# Antibody Recognition of a Ribonuclease P Protein: Substitutions Across a Basic Surface

## The two molecules

The target is the protein component of ribonuclease P from Nitrosomonadaceae, possibly one domain of it. Its RNA partner is the reason that proteins of this family tend to be rich in lysine and arginine.

Target sequence: MLPKAYKLHKAKEFSSVIQFRCVENSNFLQVFVKPNNQSHSRLGLIVPVKIERLSVKRNQVKRVLRIIFCEQQKNSMGLDLVVRLRRPVTRTDLSKIKEEYKALLIKLQRCCG

The binder is an antibody Fv, made of a heavy-chain variable domain (VH) and a light-chain variable domain (VL).

Starting VH and VL sequences: VH: EVQLVESGGGLVQPGGSLRLSCAASEFTIDDYHMSWVRQAPGKGLEWVSVIYSSGGTDYADSVKGRFTISRDSSKNTLYLQMNSLRAEDTAVYYCARATRNQALDYWGQGTLVTVSS VL: DIQMTQPPSPLFASVGDRVTITCRASQSMYLVVAWYQQKPGKAPKLLIYKASTLASGVPSRFSGSGSETEFTLTISSLQPDDFATYYCQQTDLDTWTFGQGTKVEIK

Structure prediction before any mutation:
Amino acid sequence: MLPKAYKLHKAKEFSSVIQFRCVENSNFLQVFVKPNNQSHSRLGLIVPVKIERLSVKRNQVKRVLRIIFCEQQKNSMGLDLVVRLRRPVTRTDLSKIKEEYKALLIKLQRCCG
Amino acid sequence: EVQLVESGGGLVQPGGSLRLSCAASEFTIDDYHMSWVRQAPGKGLEWVSVIYSSGGTDYADSVKGRFTISRDSSKNTLYLQMNSLRAEDTAVYYCARATRNQALDYWGQGTLVTVSS
Amino acid sequence: DIQMTQPPSPLFASVGDRVTITCRASQSMYLVVAWYQQKPGKAPKLLIYKASTLASGVPSRFSGSGSETEFTLTISSLQPDDFATYYCQQTDLDTWTFGQGTKVEIK
Repeated sequence: MLPKAYKLHKAKEFSSVIQFRCVENSNFLQVFVKPNNQSHSRLGLIVPVKIERLSVKRNQVKRVLRIIFCEQQKNSMGLDLVVRLRRPVTRTDLSKIKEEYKALLIKLQRCCG
Repeated sequence: EVQLVESGGGLVQPGGSLRLSCAASEFTIDDYHMSWVRQAPGKGLEWVSVIYSSGGTDYADSVKGRFTISRDSSKNTLYLQMNSLRAEDTAVYYCARATRNQALDYWGQGTLVTVSS
Repeated sequence: DIQMTQPPSPLFASVGDRVTITCRASQSMYLVVAWYQQKPGKAPKLLIYKASTLASGVPSRFSGSGSETEFTLTISSLQPDDFATYYCQQTDLDTWTFGQGTKVEIK
């Protein structure tokens, strides 16, 4: 479970992060980051219906991404993140998504610097 | 200074194939997004493809399934493999580096591809 | 796909004029806009990114503004070196699109 303080809520918050345009793309993910002036990170998720048509699968992907965000939170402190799914995910792809998230986050550190 | 040098353009018949190369200097291509942009004679700019620093790729609809963007880190070189070429693919092809803000801050001089019988 | 529309070419102007080029997007999602200058036989050169940020080495007479669906490049006092074609470019998430270009010609 992800507390409200760790979530992006409003469309303007999503737009602000996306339009800051510090971005990386992998096979499954697109991740946008924007520095915030806070001691912790926040997460916004975009799992398009076009990519995953079943709501149950979209919610499963969101849950997995929230878990990965929590595990990696110390490596994203001070950042607002928007994570977008680019491709459908199978069960065997879940470890790839975690690896991709970690790799993208390393690349995105240069946006802070 | 950053330099991008395209090569591999030329005359090719419809249905043929061609591989473009773009040699980069003064930066590591794996650290940036890299893009191909083309310009038909007397026409405007058209985005073709991008490879992200992470290795993901995207293509314009007009080339999807026919063109493949790739890179070779050991040679610091970007490639565009173009298959099933059509007359409308005739253009100067530019290699360009993308900033983290998805703007193209350095461009090569371009290489001409002519698709004609 | 998002389409970008620029004014018809050519746009005639004299040295010293204030020149404004508008670029309009067909949709308003998560757009960021960049502006490029291209002279005949040469590669484009980045002028403005993120709608209003001046690229390194670009003269301060160039400025950008706008949001949502309408974006503007302004040359405050046109110089001889500024006669060229200007393109806007947007990126909506991972889709890249150029406007058709606007050629600025001597009046």

Residues are numbered sequentially along each chain shown, not by an antibody numbering scheme. Every structure and every outcome described here is computed, not measured, and real binding may differ.

## The site

The antibody faces a surface built from helices, strands and the loops between them. Much of it is basic: target residues R21, K50, R84, R86, K107 and R110 all carry positive charge. Target E24 is a negative exception, while I18, F20 and F32 offer greasy patches. In the starting model, VH lies over the stretch from C22 to N25 and reaches R86 and K107. VL covers S15, I18 and Q19, then extends to F32 and R84. Both chains meet R21.

Each variant below is compared with the parent sequence, meaning the best design so far. A variant becomes the new parent only if its predicted binding is stronger.

## VH G56L with VL L31I

This variant places leucine at VH G56, in CDR-H2, and isoleucine at VL L31, in CDR-L1. Its predicted affinity decreases greatly, so the parent sequence is kept. In the parent, G56 makes only slight contact with target N25 and S26, while the backbone of L31 hydrogen-bonds to target Q19. The model finds no reliable placement for the variant. A bulky side chain in place of glycine may crowd the N25 loop, though the pairing leaves the share of each substitution open.

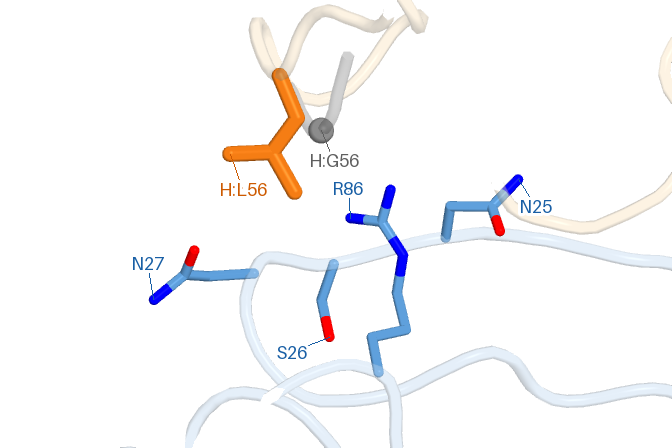
Close-up of VH G56L, with the old side chain in gray, the new one in orange and target residues N25, S26, N27 and R86 in blue. These views use one predicted model apiece and draw its polar contacts as dashes; some don't hold up in repeat predictions, and the text doesn't count them.

## VH D58N with VL L31A

Here asparagine replaces aspartate at VH 58, in CDR-H2, and alanine replaces leucine at VL 31. The predicted affinity is higher, and both substitutions enter the parent sequence. The gain is not obvious from the contacts. D58 had formed a salt bridge with target R86, and N58 touches that arginine only lightly. At VL 31 the backbone hydrogen bond to target Q19 survives the loss of the larger side chain, as a backbone contact can. VH Y52 also comes to pack against target E24, but nothing here shows which substitution helps.

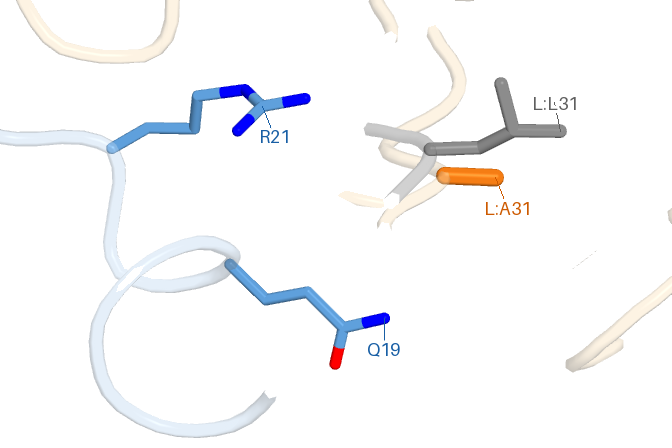
Close-up of VL L31A, with target residues Q19 and R21.

## VL M29L with VL T91D

Both substitutions lie in VL: M29L in CDR-L1 and T91D in CDR-L3. Predicted affinity is much lower, and the parent sequence stands. Yet D91 keeps the backbone hydrogen bond to target R21 and adds a salt bridge to it, while L29 still brushes target S15. The losses appear in VH, where H33 gives up its hydrogen bond to the backbone of target V23, Y52 its packing on E24, and S53 its hydrogen bond to K107. One new salt bridge probably does not repay that disruption.

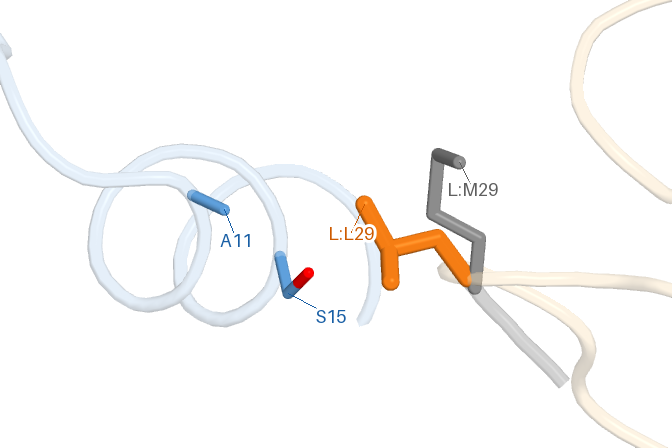
Close-up of VL M29L, with target residues A11 and S15.

## VH S54A with VH R100H

Alanine now takes the place of VH S54, in CDR-H2, and histidine that of VH R100, in CDR-H3. The pair is predicted to strengthen binding and becomes part of the parent sequence. A54 loses the serine side chain's hydrogen bonds to target E24 and to the backbone of N25, but keeps the backbone hydrogen bond to E24 and packing against it. R100 had packed on target F20 and hydrogen-bonded to its backbone; H100 packs on C22 and C111 instead. Elsewhere, VH N101 and VL T91 gain hydrogen bonds to R21, and VL K50 gains one to the backbone of F20, although VL D94 loses its salt bridge with R86. Removing a fully charged arginine from a basic surface may help, but the two substitutions were not separated.

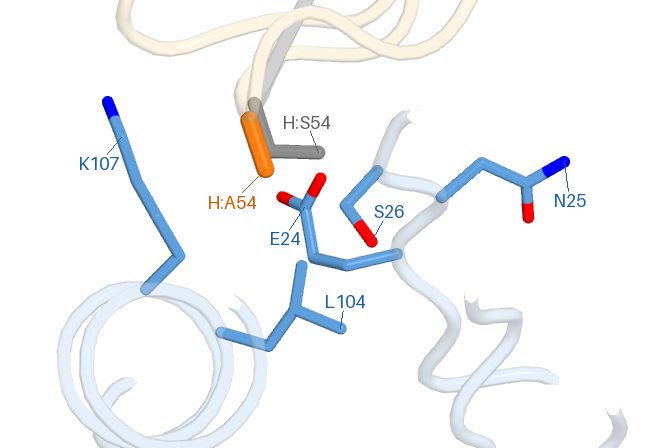
Close-up of VH S54A, with target residues E24, N25, S26, L104 and K107.

## VH Y52D with VH S53Q

Two neighbours in CDR-H2 change together, Y52 to aspartate and S53 to glutamine. The variant is predicted to weaken binding severely and is not carried forward. The parent's Y52 packs on target E24 and N25, and its S53 side chain hydrogen-bonds to target K107. With both replaced, no dependable pose emerges. Aspartate brings a negative charge towards E24 in place of an aromatic ring, a plausible source of trouble, though S53Q may contribute.

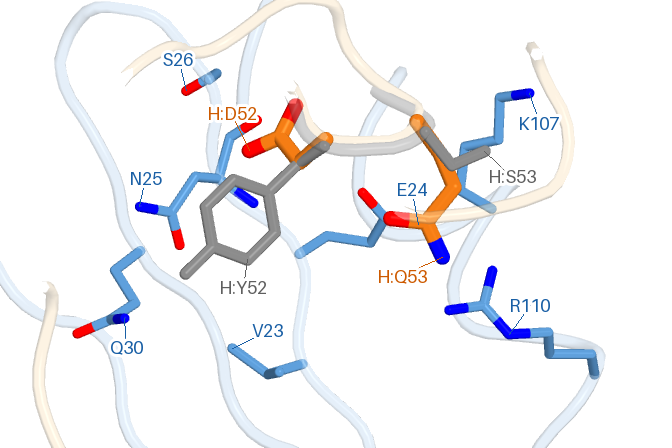
Close-up of VH Y52D and S53Q laid onto the earlier design's pose, with target residues V23, E24, N25, S26, Q30, K107 and R110.

## VH S53R with VL L93R

This variant introduces two arginines, one at VH S53 and one at VL L93, in CDR-L3. Predicted affinity falls steeply, leaving the parent sequence unchanged. L93 is a greasy anchor: it packs on target I18, F32 and R84, while its backbone hydrogen-bonds to Q30. S53 reaches K107. The variant has no pose that can be trusted. Each arginine would sit near a target residue of the same charge, R84 or K107, and repulsion is a reasonable suspicion at both places.

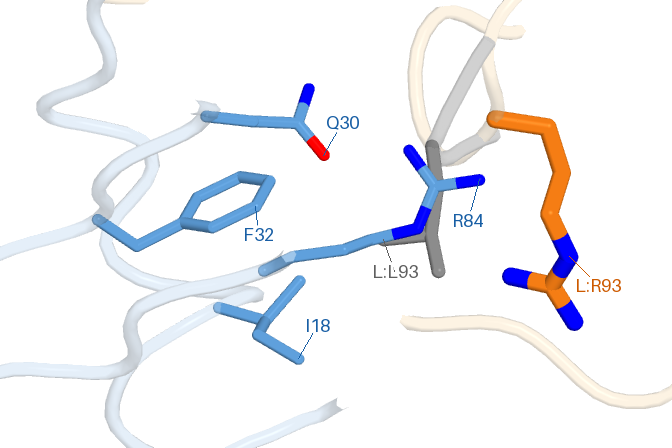
Close-up of VL L93R laid onto the earlier design's pose, with target residues I18, Q30, F32 and R84.

## VH Y52R with VL D92N

VH Y52 becomes arginine, and VL D92, in CDR-L3, becomes asparagine. The predicted affinity is far lower, so neither substitution is kept. Y52 lies against target E24 and N25, whereas D92 makes only glancing contact with R21. The model cannot place this variant with confidence. Arginine could in principle attract E24, yet it lacks the tyrosine's aromatic ring, which may matter more here. The loss of negative charge near R21 cannot be excluded as a factor.

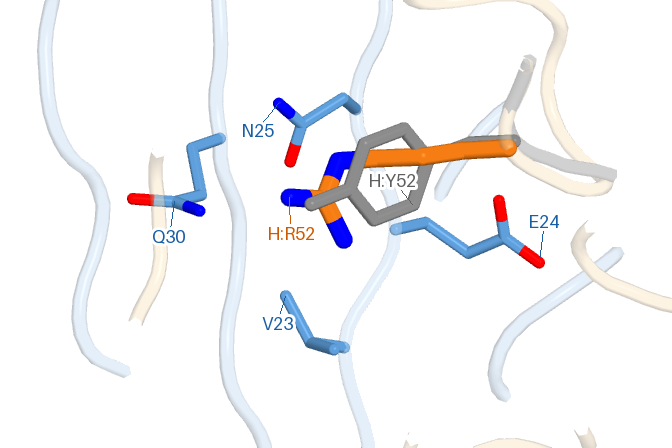
Close-up of VH Y52R laid onto the earlier design's pose, with target residues V23, E24, N25 and Q30.

## VH S53R with VL Y30F

Arginine is placed at VH S53 again, now alongside phenylalanine at VL Y30, in CDR-L1. Binding is predicted to weaken drastically, and the parent sequence remains. Y30 packs on target S15 and I18, and its backbone hydrogen-bonds to R21. Phenylalanine keeps the ring and loses only the hydroxyl, for which the parent model shows no hydrogen bond to the target. The variant nevertheless lacks a credible pose. Positive charge beside K107 is the likelier problem, but Y30F is not cleared by this pairing.

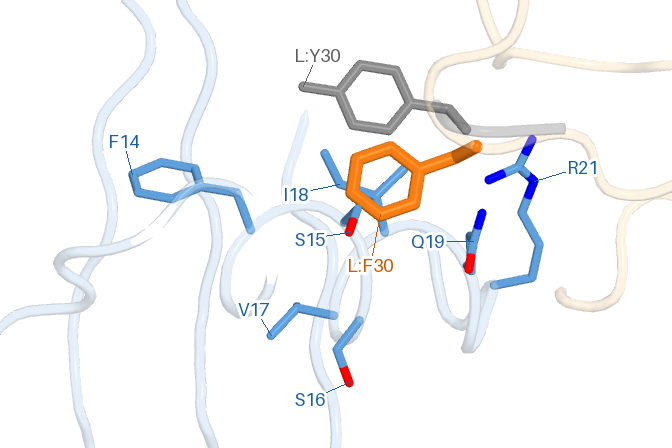
Close-up of VL Y30F laid onto the earlier design's pose, with target residues F14, S15, S16, V17, I18, Q19 and R21.

## VH G56Y with VL T91V

Tyrosine replaces VH G56, and valine replaces VL T91. Predicted affinity drops by a wide margin; the parent sequence is retained. G56 now shares a backbone-to-backbone hydrogen bond with target N25, and T91 hydrogen-bonds to R21 through both its backbone and its side chain. No convincing complex is modelled for the variant. Valine cannot supply the threonine's hydroxyl, and tyrosine is far larger than glycine, so either change could be harmful.

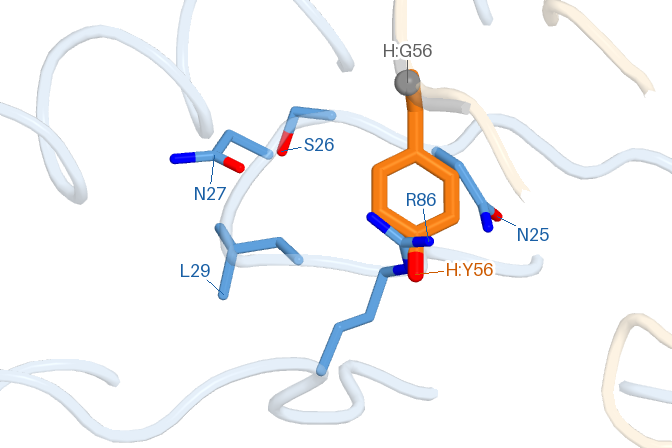
Close-up of VH G56Y laid onto the earlier design's pose, with target residues N25, S26, N27, L29 and R86.

## VH S53R with VH A54N

The adjacent CDR-H2 residues S53 and A54 become arginine and asparagine. This, too, has a greatly reduced predicted affinity and leaves the parent sequence in place. The S53 side chain hydrogen-bonds to target K107; A54 packs on E24 and hydrogen-bonds to it through its backbone. Neither contact can be traced in the variant, whose pose is uncertain. Arginine near K107 again suggests charge repulsion, while the effect of the larger, polar asparagine remains unresolved.

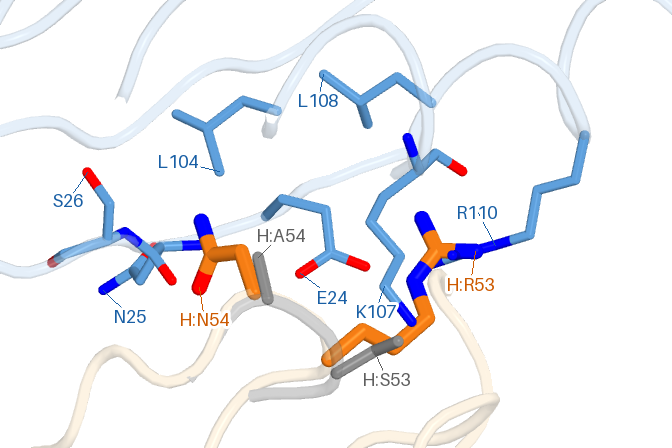
Close-up of VH A54N and S53R laid onto the earlier design's pose, with target residues E24, N25, S26, L104, K107, L108 and R110.

## VH G55Y with VL D92E

VH G55, in CDR-H2, is changed to tyrosine, and VL D92 to glutamate. The variant is predicted to bind much more weakly than the parent sequence, which is kept. Both original residues contact the target only lightly, G55 at N25 and D92 at R21, so the contacts lost look too minor to explain the result. The variant's pose is unreliable. Since D92E preserves the charge, the added bulk of G55Y is the more likely culprit, though this is not isolated.

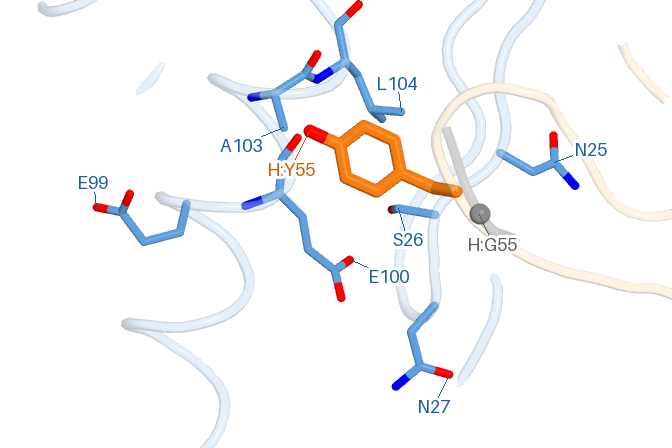
Close-up of VH G55Y laid onto the earlier design's pose, with target residues N25, S26, N27, E99, E100, A103 and L104.

## VH D30R with VL Y30N

Each chain changes at its own position 30: VH D30, in CDR-H1, to arginine, and VL Y30 to asparagine. Predicted affinity decreases strongly, and the parent sequence is unaltered. The VH D30 backbone hydrogen-bonds to target K107, while VL Y30 packs on S15 and I18 and bonds to R21 through its backbone. The model gives no firm pose for the pair. Arginine would exchange a negative charge for a positive one near K107, and asparagine would remove an aromatic ring; either may be costly.

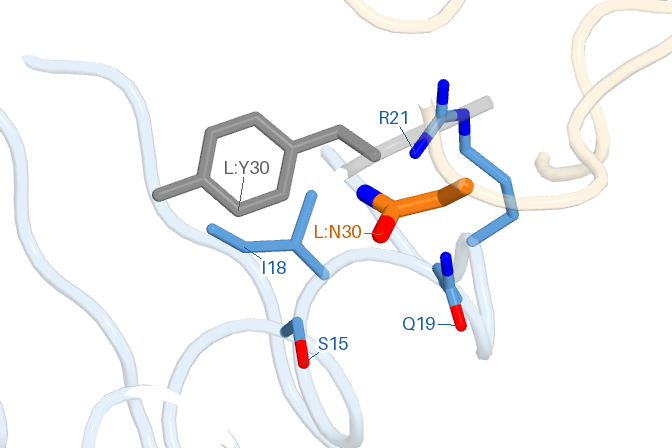
Close-up of VL Y30N laid onto the earlier design's pose, with target residues S15, I18, Q19 and R21.

## VH Q102L with VL V32Q

Leucine replaces VH Q102, in CDR-H3, and glutamine replaces VL V32, in CDR-L1. Predicted affinity is lower, and the parent sequence is not changed. L102 still packs on target R21 and V23 but loses glutamine's hydrogen bond to R21. Q32 keeps its packing on Q19 and R21 and even adds a hydrogen bond to the backbone of Q19. Hydrogen bonds from VH N101 to R21 and from VL K50 to the F20 backbone also disappear. Loss of polar contact at R21 may outweigh the gain at Q19.

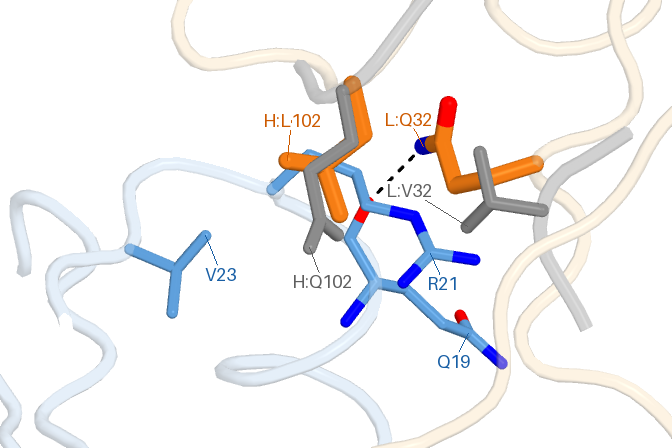
Close-up of VH Q102L and VL V32Q, with target residues Q19, R21 and V23.

## VH S53R with VH A54G

Here S53R is joined by glycine at VH A54. The predicted affinity is far below that of the parent sequence, which carries on as before. As the model gives the variant no settled pose, the fate of S53's hydrogen bond to target K107 and of A54's contacts with E24 is unknown. Glycine removes only a methyl group, so the positive charge brought near K107 is the likelier burden. Even so, glycine's extra flexibility could play a part.

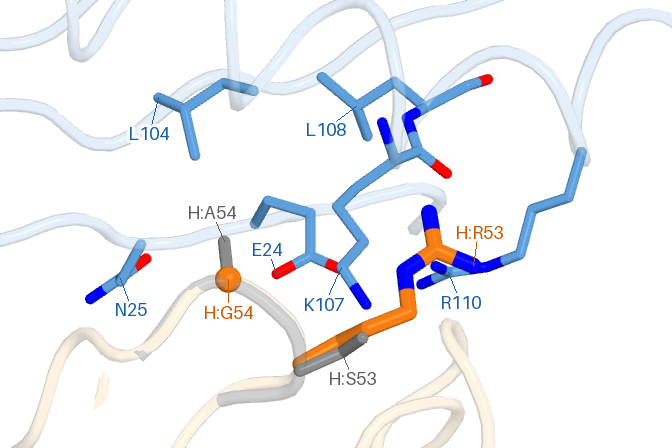
Close-up of VH S53R and A54G laid onto the earlier design's pose, with target residues E24, N25, L104, K107, L108 and R110.

## VH Y52W with VL T91A

Tryptophan takes the place of VH Y52, and alanine that of VL T91. The variant is predicted to weaken binding, so the parent sequence holds. W52 packs on target V23 and N25, no longer on E24. A91 retains the backbone hydrogen bond to R21 but loses the one made by the threonine side chain. The hydrogen bonds from VH N101 to R21 and from VL K50 to the F20 backbone are lost as well. The missing hydroxyl at 91 offers one simple explanation, without ruling out a cost from the larger ring system at 52.

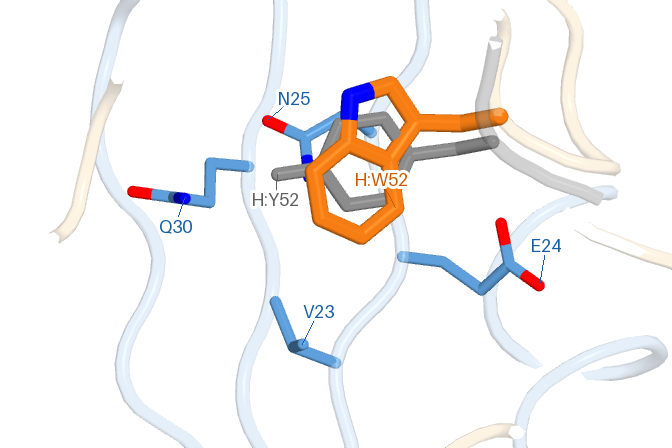
Close-up of VH Y52W, with target residues V23, E24, N25 and Q30.

## VL Y30S with VL T91S

Two VL residues, Y30 and T91, both become serine. Predicted affinity is very much lower, and neither substitution is adopted. The modelled antibody shifts on the target: S30 and S91 hold no lasting contact, and VL V32 no longer packs on R21. Serine at 91 retains a hydroxyl, yet the contacts with R21 vanish. Losing the large aromatic ring at VL 30 may therefore be what loosens this side of the interface, though the variant does not prove it.

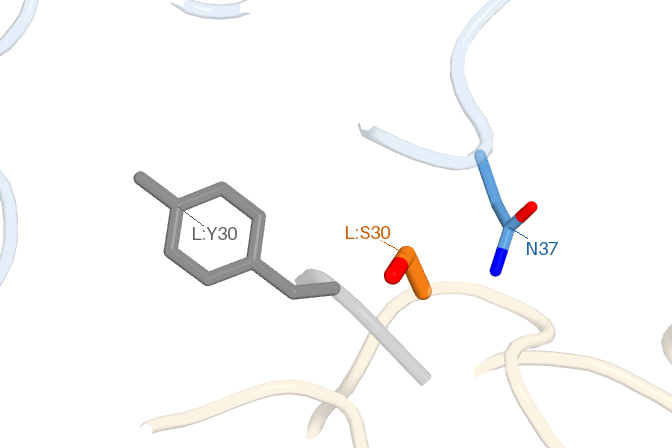
Close-up of VL Y30S, with the old binder laid onto the new pose and target residue N37 shown.

## VH N58F with VL L93I

VH N58 becomes phenylalanine, and VL L93 becomes isoleucine. Binding is predicted to be far weaker, and the parent sequence is kept. N58 lies lightly against target R86; L93 packs on I18, F32 and R84, with a backbone hydrogen bond to Q30. No sound pose is available for the variant. Phenylalanine is bulkier than asparagine and cannot offer its polar group to R86, which may be a handicap. L93I is a subtle change in shape, but its effect cannot be separated.

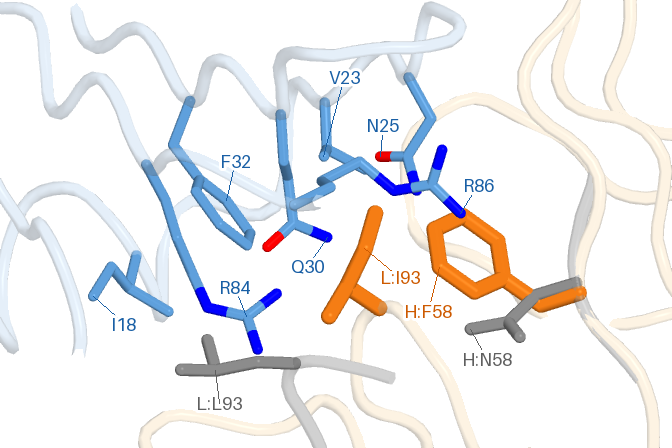
Close-up of VL L93I and VH N58F laid onto the earlier design's pose, with target residues I18, V23, N25, Q30, F32, R84 and R86.

## VH T57I with VH Q102E

Isoleucine replaces VH T57, in CDR-H2, and glutamate replaces VH Q102. The predicted affinity increases, and both substitutions join the parent sequence. I57 keeps the backbone hydrogen bond to target R86. E102 turns glutamine's hydrogen bond with R21 into a salt bridge and still packs on V23. Elsewhere, the backbone of VH D31 gains a hydrogen bond to R110, H33 packs on E24, and H100 forms a backbone-to-backbone hydrogen bond with V23. Opposite charge at R21 is a likely source of the gain, although T57I may share in it.

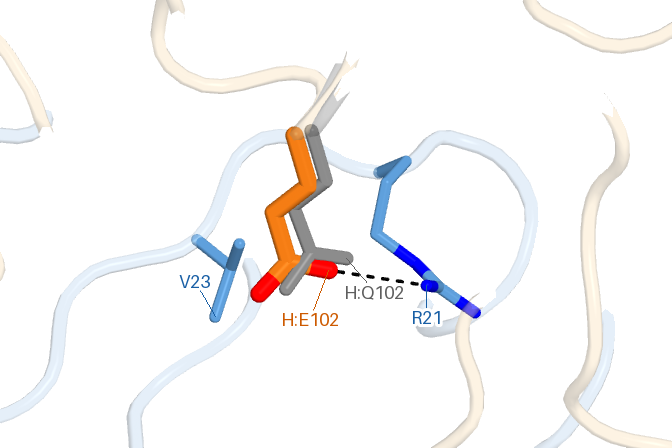
Close-up of VH Q102E, with target residues R21 and V23.

## The final design

The last variant is the best design overall, with a predicted affinity much higher than that of the starting antibody. It carries VH S54A, T57I, D58N, R100H and Q102E, together with VL L31A.

Final VH and VL sequences: VH: EVQLVESGGGLVQPGGSLRLSCAASEFTIDDYHMSWVRQAPGKGLEWVSVIYSAGGINYADSVKGRFTISRDSSKNTLYLQMNSLRAEDTAVYYCARATHNEALDYWGQGTLVTVSS VL: DIQMTQPPSPLFASVGDRVTITCRASQSMYAVVAWYQQKPGKAPKLLIYKASTLASGVPSRFSGSGSETEFTLTISSLQPDDFATYYCQQTDLDTWTFGQGTKVEIK

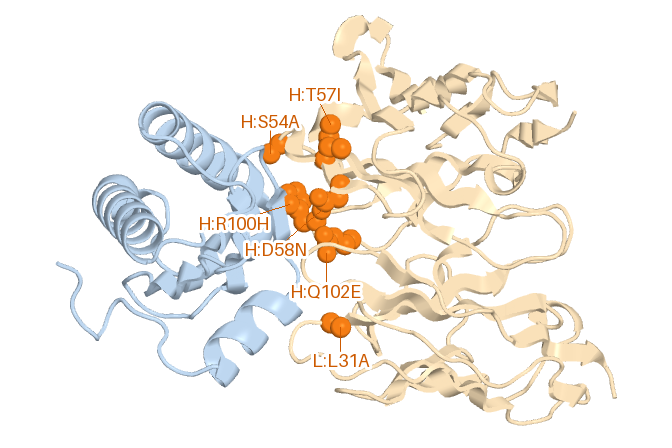
The whole final complex, with the target in pale blue, the binder in pale orange and the side chains that differ from the start shown as orange spheres.

## What this target wants from a binder

The predictions favor a binder that meets target R21 with polar or negative groups. VH E102 supplies a salt bridge, and VL T91 adds hydrogen bonds from its backbone and hydroxyl. Negative charge is not a universal remedy, however: T91D gains a salt bridge to R21 yet comes in a much weaker variant. Valine, alanine and serine at VL 91 also accompany losses, always beside another substitution, so threonine is the safest choice there.

On the VL side, the predictions favor an aromatic residue at position 30, against S15 and I18, and leucine at 93, against I18, F32 and R84. Every replacement tried at either position coincides with a large predicted loss, but none was tested alone. On the VH side, tyrosine at 52 suits E24 and N25 better than the aspartate, arginine or tryptophan variants do, with the same reservation.

Near K107, a small polar residue such as VH S53 is favored. Arginine there fails with four different partners, which makes it a strong suspect without isolating it. More broadly, new positive charge is best kept away from K107 and R84. The glycines at VH 55 and 56 are best left small, since each variant that adds bulk there is predicted to bind far more weakly.

Some positions appear more forgiving. VL 31 and VH 57 meet the target through their backbones, and alanine and isoleucine, respectively, occur there in improved variants. VH A54, H100 and N58 also belong to the best design. In its model, H100 touches C22, V23, E24, K107 and C111, while N58 hydrogen-bonds to R86. Because these substitutions arrived in pairs, their separate contributions remain open, and testing each alone would be the natural next step.